The target is the SMa0974 family conjugal transfer regulator from Mesorhizobium.

Target sequence: MSKYAAEALVTTPDAGRVRERVCARSREYCNHIAVIGTDTLLQIAEGSATLRPTDEGLRFRVEAMSLVTFYAIRTLVQGSLSATDVAFGESVEWRPVEGGSEDDLTSGGEAKFRGDLNL

Starting minibinder sequence: MEEEEEEEEDEEIKRLKILLKLLKFMLFYLAKSSDSEDKEEMIDEIRQAMKAVKRKIARKEKQ

Predicted complex (target, then binder):
């Protein structure tokens, strides 16, 4: 179970195309890419990004065990979306997933990036 | 045999190197994004995390 998780939805009638472009731009950062049912899983360092096409658009879920990896993956996804279409990058709104409260994400319960890496 | 421990350490080094690439991307992206009051503090935290990751990679490669 990951320590940090968030989701976002990018509204688009062409979720497949957006998924393909995000995957292409993210590939060099991926340990592994897998297709599981309708989902594309990007394994990135110790975390992951899951891309799920829906009728409304493309849904993202980012999970990681450290805060620094969590934000780095979210930044990669948002940057890849902006490179596809600036409007997609501007419209990204990350929402915490159950078990990860907004207080944990905003208050910095584990404030130090270096501490999360167990360095 | 310690082959599984050596393989896990090699995979850990690979993940750390990927994390270093991600942190460099994050710095680049933040430098181009709109300003915020937390931008400079976050950049400094990322730079310190990069130093820590580099040191950990170096230690593991000496083993």
């Amino acid at each position: 179970m990951s320590k940090y998780a968030a989701e976002a939805l990018v509204t688009t009638p062409d979720a497949g195309r957006v998924r393909e472009r995000v995957c292409a731009r993210s590939r060099e950062y991926c340990n592994h890419i897998a297709v599981i049912g309708t989902d594309t899983l990007l394994q990135i360092a110790e975390g992951s990004a899951t891309l799920r096409p829906t009728d409304e658009g493309l849904r993202f879920r980012v999970e990681a065990m450290s805060l620094v990896t969590f934000y780095a993956i979210r930044t990669l996804v948002q940057g890849s979306l902006s490179a596809t279409d600036v409007a997609f990058g501007e419209s990204v709104e990350w929402r915490p997933v159950e078990g990860g409260s907004e207080d944990d994400l905003t208050s910095g319960g584990e404030a130090k990036f270096r501490g999360d890496l167990n360095l | 045999m310690e082959e599984e421990e050596e393989e896990e350490e090699d995979e850990e080094i690979k993940r750390l190197k990927i994390l270093l690439k991600l942190l460099k991307f994050m710095l680049f992206y933040l430098a181009k994004s709109s300003d915020s009051e937390d931008k400079e503090e976050m950049i400094d935290e990322i730079r310190q995390a990069m130093k820590a990751v580099k040191r950990k990679i170096a230690r593991k490669e000496k083993q």

Every structure described here, and every gain, loss or lack of effect, is a computational estimate rather than a measurement.

The first variant has lysine in place of Leu19, in the binder's first helix, and the change is predicted to be beneficial. Leucine rests against the target's Thr69, whereas lysine lies along Ala45 and forms a salt bridge with Glu46 in a target loop. A long side chain with a positive tip probably suits this acidic spot. The variant becomes the parent sequence, on which further changes are made.

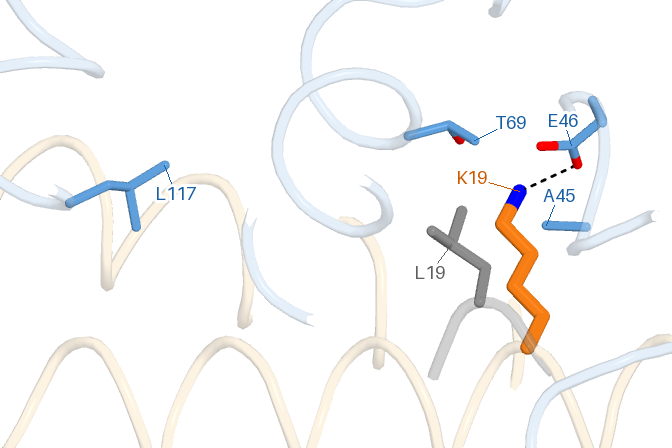
Lysine (orange) in place of Leu19 (gray), with the target's Ala45, Glu46 and Thr69 (blue). In every panel, a dashed line is a polar contact in that particular model; a bond that most other predictions lack is treated as absent in the text.

With glycine in place of Asp38, in the binder's loop, computed binding goes up. Aspartate touches the target's Lys112, while glycine has no lasting contact, so the contacts do not explain the gain. Glycine may simply ease the turn between the helices. It is carried forward.

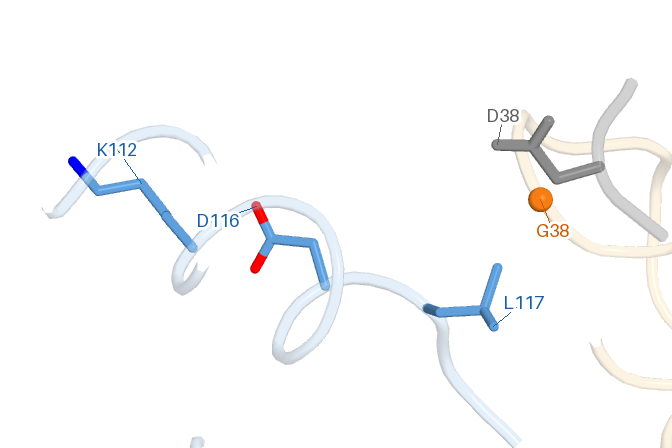
Glycine in place of Asp38, with the target's Lys112, Asp116 and Leu117.

Tyrosine in place of Leu30, in the first helix, is computed to be unfavorable. Leucine makes no steady contact with the target, and tyrosine only grazes its Thr75 while the binder shifts position. The ring may be hard to accommodate here, and leucine stays.

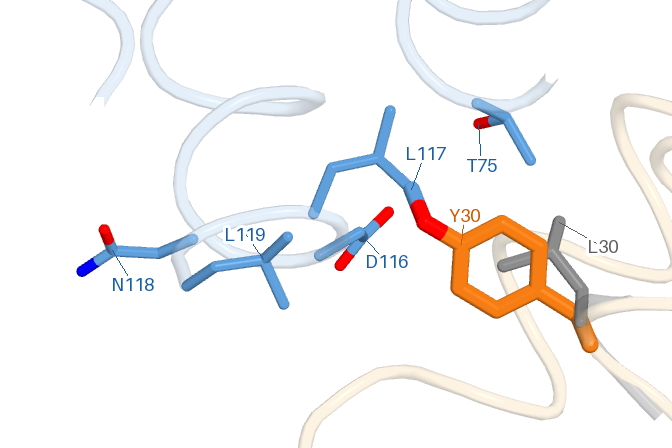
Tyrosine in place of Leu30, with the target's Thr75 and Asp116 to Leu119.

The next variant has glutamine in place of Lys19, arginine in place of Lys21, methionine in place of Leu30 and isoleucine in place of Met42. Predicted affinity is much lower, and no reliable complex emerges. In the parent sequence, which is kept, Lys19 pairs with the target's Glu46, Lys21 pairs with its Glu28, and Met42 touches its Leu117. Glutamine cannot form a salt bridge, but any of the changes could contribute.

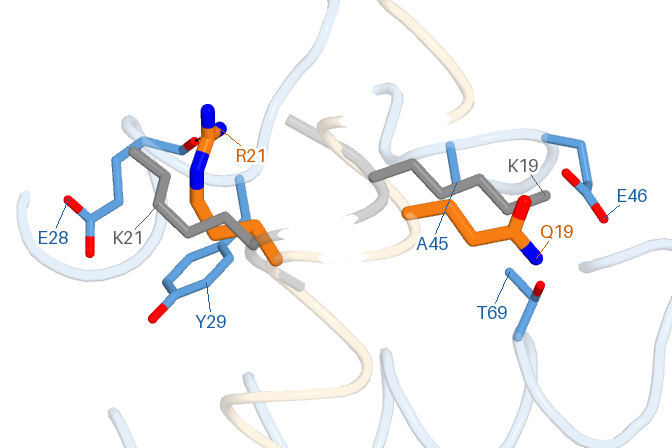
Arginine in place of Lys21 and glutamine in place of Lys19, with the target's Glu28, Tyr29, Ala45 and Glu46.

Glycine in place of Arg15, arginine in place of Lys19, isoleucine in place of Leu23 and aspartate in place of Glu37 are together predicted to be strongly deleterious. The binder's placement becomes uncertain. Position 19 stays positive, so lost charge there cannot be the reason. Glycine removes a side chain that lies against the target's Asn31 and may destabilize the helix, though its effect is not isolated. None of these changes is kept.

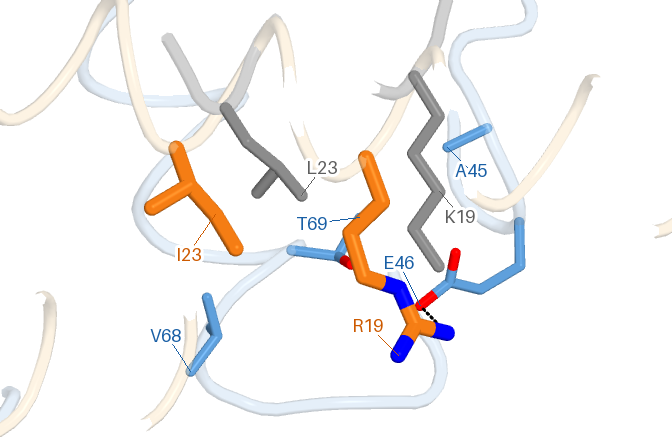
Arginine in place of Lys19 and isoleucine in place of Leu23, with the target's Ala45, Glu46, Val68 and Thr69.

Asparagine in place of Ile18, in the first helix, is predicted to be neutral. Nonpolar contact with the target's Tyr29 gives way to hydrogen bonds with its Asn31 and the backbone of its Cys30. Meanwhile, binder Lys21 loses its salt bridge to target Glu28. Gains and losses appear to cancel, and the parent sequence retains isoleucine.

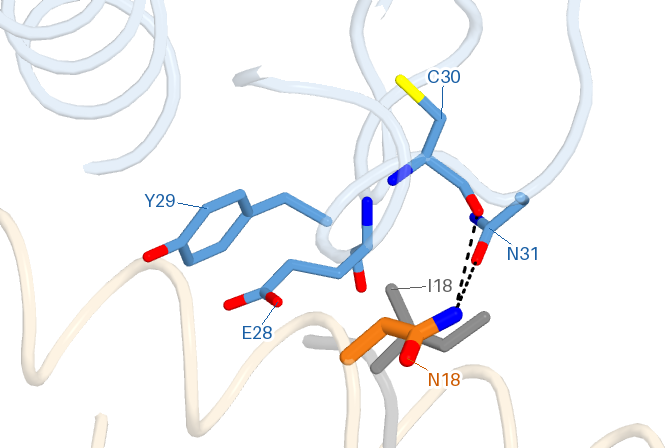
Asparagine in place of Ile18, with the target's Tyr29, Cys30 and Asn31.

With methionine in place of Lys19, tyrosine in place of Leu30, aspartate in place of Ser36 and glutamate in place of Ile46, the modelled interaction gets much weaker. No dependable binding arrangement is found, and the variant is dropped. Methionine cannot pair with the target's Glu46, tyrosine is already unfavorable alone, and the new glutamate puts a charge where isoleucine brushes the target's nonpolar Val68. These liabilities may add up.

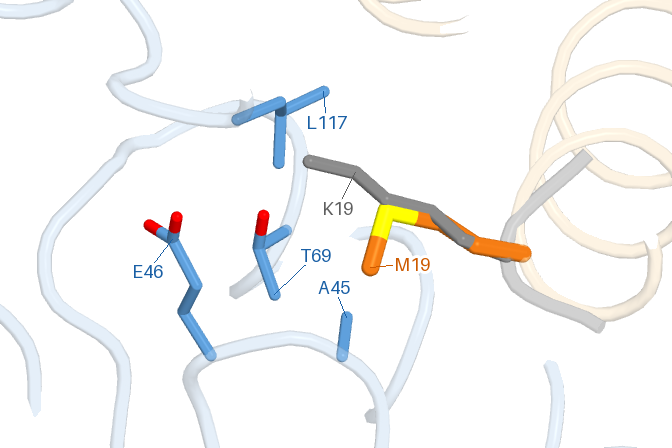
Methionine in place of Lys19, with the target's Ala45, Glu46 and Thr69.

Combining asparagine in place of Ile18 with arginine in place of Lys54 leaves computed binding about level. Asparagine again trades the target's Tyr29 for hydrogen bonds to Cys30 and Asn31, while position 54, in the second helix, has no steady contact with either side chain. Binder Glu41 gains a salt bridge to target Lys112 as binder Lys21 loses its own to Glu28. The parent sequence stands.

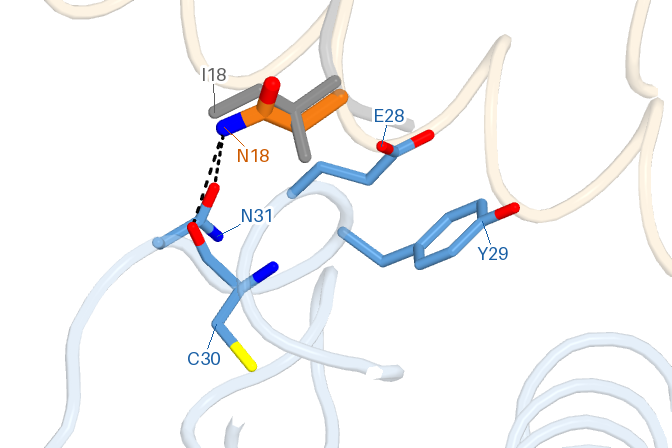
Asparagine in place of Ile18, with the target's Glu28, Tyr29, Cys30 and Asn31.

Another variant has methionine in place of Lys21, valine in place of Leu23, arginine in place of Met26 and isoleucine in place of Ser33. It is computed to be highly unfavorable, with no trustworthy docked structure, and is discarded. Methionine at 21 gives up the charge that pairs with the target's Glu28. Arginine brings a charge to where Met26 lies against the target's Tyr71, Ala72 and Thr75, an uncharged helical surface. Either could be costly.

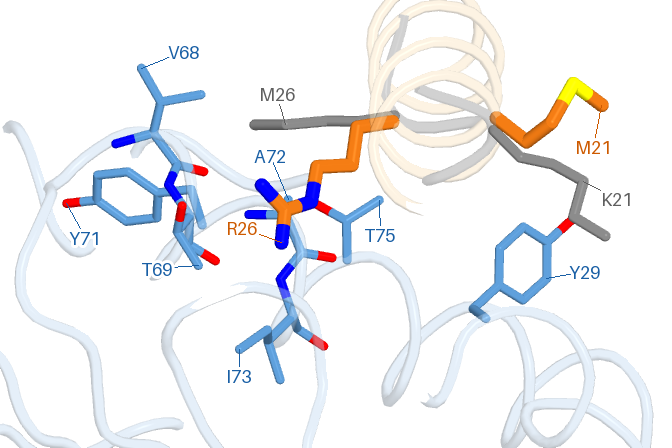
Arginine in place of Met26 and methionine in place of Lys21, overlaid on the parent's bound position, with the target's Tyr29, Tyr71, Ala72 and Thr75.

With arginine in place of Glu40 and leucine in place of Ile46, both in the second helix, predicted affinity is higher. The contacts do not show why. Position 40 makes no steady contact before or after, position 46 still just skims the target's Val68, and binder Lys21 loses its salt bridge to Glu28. Both changes enter the parent sequence.

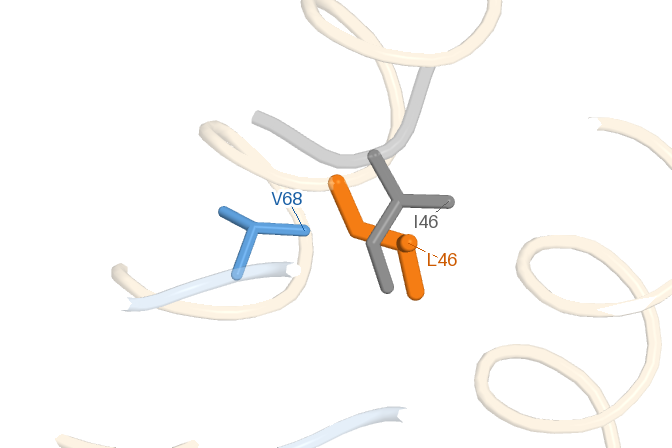
Leucine in place of Ile46, with the target's Val68.

Methionine in place of Arg15, phenylalanine in place of Leu22, aspartate in place of Glu37 and arginine in place of Glu41 send computed binding sharply down. Methionine keeps the contact with the target's Asn31. Phenylalanine touches the same pocket as leucine, formed by the target's Tyr29, Ile44, Ala72 and Leu76, and also reaches Ile73, but the binder is displaced. Arginine loses Glu41's salt bridge to target Lys112 and its contact with Phe113. Crowding and charge reversal are both plausible causes, and the variant is set aside.

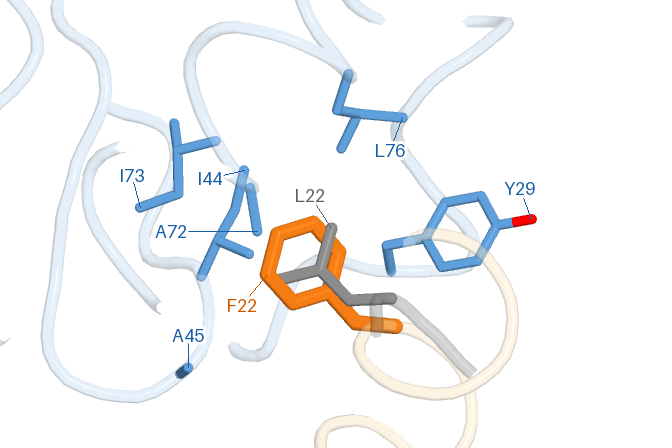
Phenylalanine in place of Leu22, with the target's Tyr29, Ile44, Ala72, Ile73 and Leu76.

Restoring isoleucine in place of Leu46 is predicted to be deleterious. Either residue only brushes the target's Val68, but binder Met42 now loses contact with target Leu117. Since Arg40 is still present, this comparison shows that leucine itself contributes, perhaps because it suits a helix better than β-branched isoleucine does. Leucine is retained.

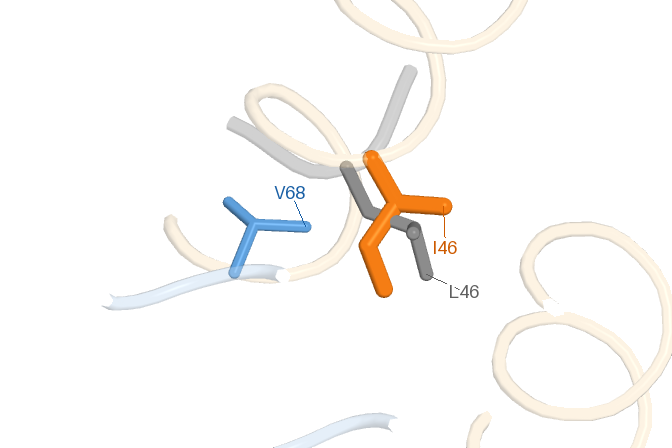
Isoleucine in place of Leu46, with the target's Val68.

The modelled interaction gets weaker with glutamine in place of Leu30. Like tyrosine, glutamine adds only a glancing contact with the target's Thr75, which says little about the loss. Both replacements introduce a polar group, so leucine, which stays, may be supporting the binder's own nonpolar packing.

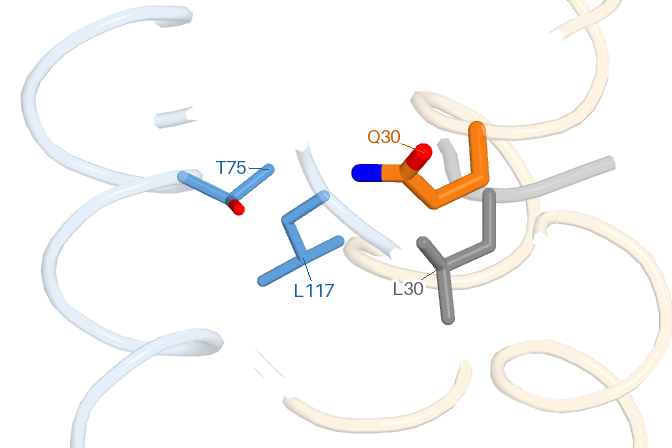
Glutamine in place of Leu30, with the target's Thr75 and Leu117.

Lysine in place of Ile18 is computed to make little difference. Its carbon chain preserves the contact with the target's Tyr29, and it adds a hydrogen bond to the backbone of Cys30. Binder Lys21 exchanges a hydrogen bond to the backbone of target Glu28 for a salt bridge with that residue. Position 18 seems tolerant of varied chemistry, and the parent sequence is unchanged.

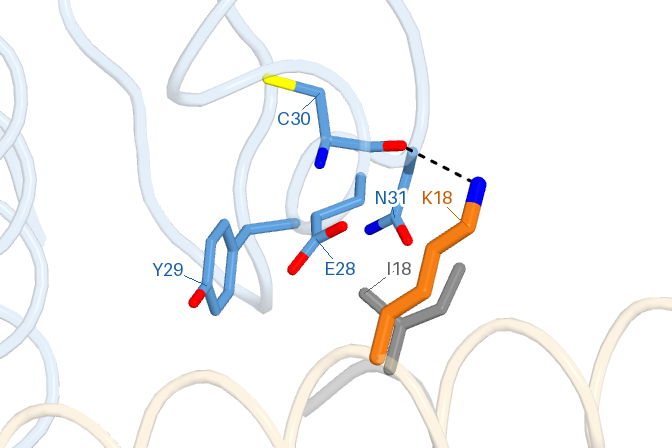
Lysine in place of Ile18, with the target's Glu28, Tyr29 and Cys30.

With isoleucine in place of Leu22, in the middle of the first helix, predicted affinity is far lower. Isoleucine still touches the target's Tyr29, Ile44 and Ala72 but no longer reaches Leu76. Binder Arg15 and Lys21 also lose packing against target Asn31 and Glu28, respectively. The two side chains are isomers, so the pocket appears to select for shape as well as hydrophobicity. Leucine remains.

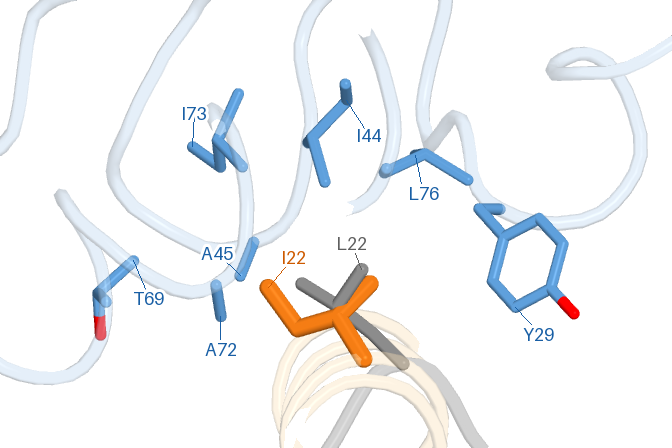
Isoleucine in place of Leu22, with the target's Tyr29, Ile44, Ala72 and Leu76.

Tyrosine in place of Leu30 together with lysine in place of Ser33 is predicted to be strongly deleterious. As before, tyrosine grazes the target's Thr75 and the binder shifts, while position 33, in the loop, makes no steady contact with either side chain. Tyrosine probably accounts for part of the loss, but the contacts do not explain its size. Neither change is adopted.

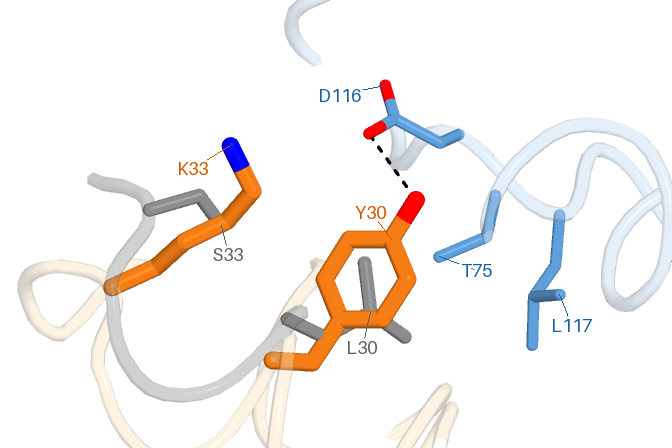
Tyrosine in place of Leu30 and lysine in place of Ser33, with the target's Thr75, Asp116 and Leu117.

The following variant has asparagine in place of Ile18, leucine in place of Phe25, lysine in place of Ser33 and glutamine in place of Lys56. The modelled interaction gets stronger. Asparagine hydrogen-bonds to the backbone of the target's Cys30, and Leu25 keeps phenylalanine's contacts with target Tyr29 and Leu76 while giving up Thr75. Lys33 now lies against the target's Leu117 and hydrogen-bonds to its backbone, and binder Leu30 touches that residue too. Position 56 remains without steady contact. The hold on the target's tail may help, but no single change can be credited. This becomes the parent sequence.

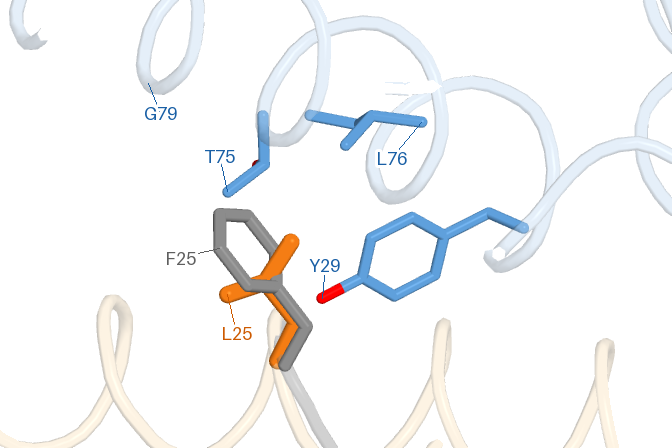
Leucine in place of Phe25, with the target's Tyr29, Thr75 and Leu76.

Glutamate in place of Arg15, alanine in place of Met26, valine in place of Tyr29 and methionine in place of Glu45 are jointly computed to be favorable. Glutamate still touches the target's Asn31, and valine its Thr75. Despite its size, alanine keeps target Tyr71 and Ala72 and adds Thr75. Methionine settles on target Leu67 and Val68, where glutamate only skimmed Val68. Binder Leu22 now reaches target Ile73 and binder Leu30 meets Tyr71, although the contacts with Leu117 disappear. Smaller side chains may let the helices sit closer, while methionine suits a nonpolar patch. The whole set is carried forward.

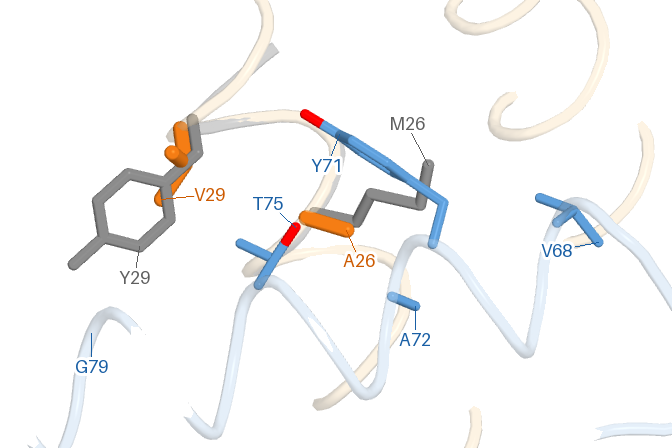
Alanine in place of Met26 and valine in place of Tyr29, with the target's Tyr71, Ala72 and Thr75.

With isoleucine in place of Glu15, arginine in place of Lys21, lysine in place of Leu23 and aspartate in place of Glu37, computed binding drops steeply. Isoleucine still touches the target's Asn31, but binder Asn18 loses its hydrogen bond there. Arginine keeps the hydrogen bond to the backbone of target Glu28 without the salt bridge, which other variants lose at no net cost. Lys23 brings a charge near the target's Val68, and Asp37 loses faint contacts with its Lys112 and Leu119. The cause cannot be singled out, and the variant is rejected.

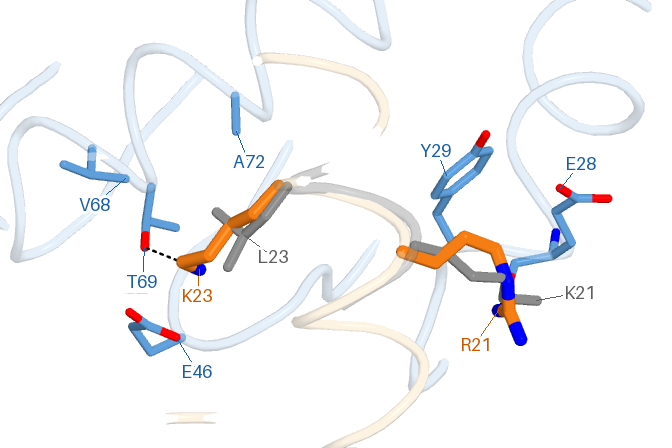
Arginine in place of Lys21 and lysine in place of Leu23, with the target's Glu28, Tyr29, Glu46 and Val68.

The best design overall is the parent sequence that gained Glu15, Ala26, Val29 and Met45. Its interface is modelled with confidence, and its predicted affinity is far higher than that of the starting design.

Final sequence: MEEEEEEEEDEEIKELKNKLKLLKLALFVLAKKSDSEGKREMIDMLRQAMKAVKRQIARKEKQ

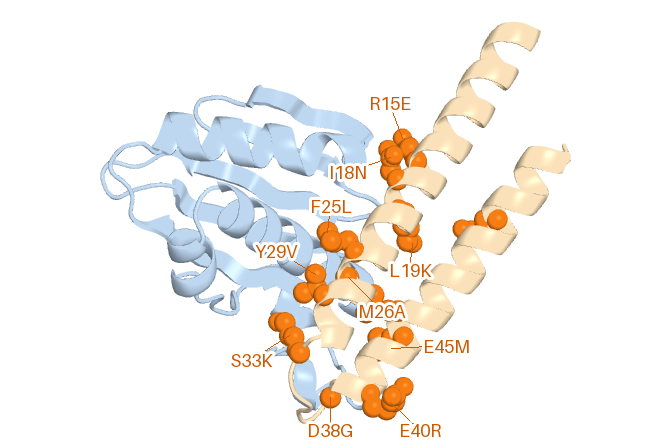
The final complex, with the target in pale blue, the binder in pale orange and side chains that differ from the start as orange spheres.

The predictions favor a binder with a closely fitted nonpolar center. Leucine at 22 fills the pocket lined by the target's Tyr29, Ile44, Ala72, Ile73 and Leu76, with Leu25 alongside. Compact Ala26 and Val29, favored as part of a group, join Leu30 against the target's Tyr71 to Thr75. From the second helix, Met42, Met45 and Leu46 cover the target's Leu67, Val68 and Tyr71.

Around this center, the predictions favor lysine at 19 to pair with the target's Glu46. The best design also matches binder Lys21 with target Glu28 and binder Glu41 with target Lys112, though neither is tested alone. Glycine is preferred to aspartate at 38, and position 18 accepts isoleucine, asparagine or lysine. The clearest things to avoid are isoleucine at 22 or 46 and tyrosine or glutamine at 30. Phenylalanine at 22 and positive charges at 23, 26 or 41 are also suspect, but they appear only alongside other changes.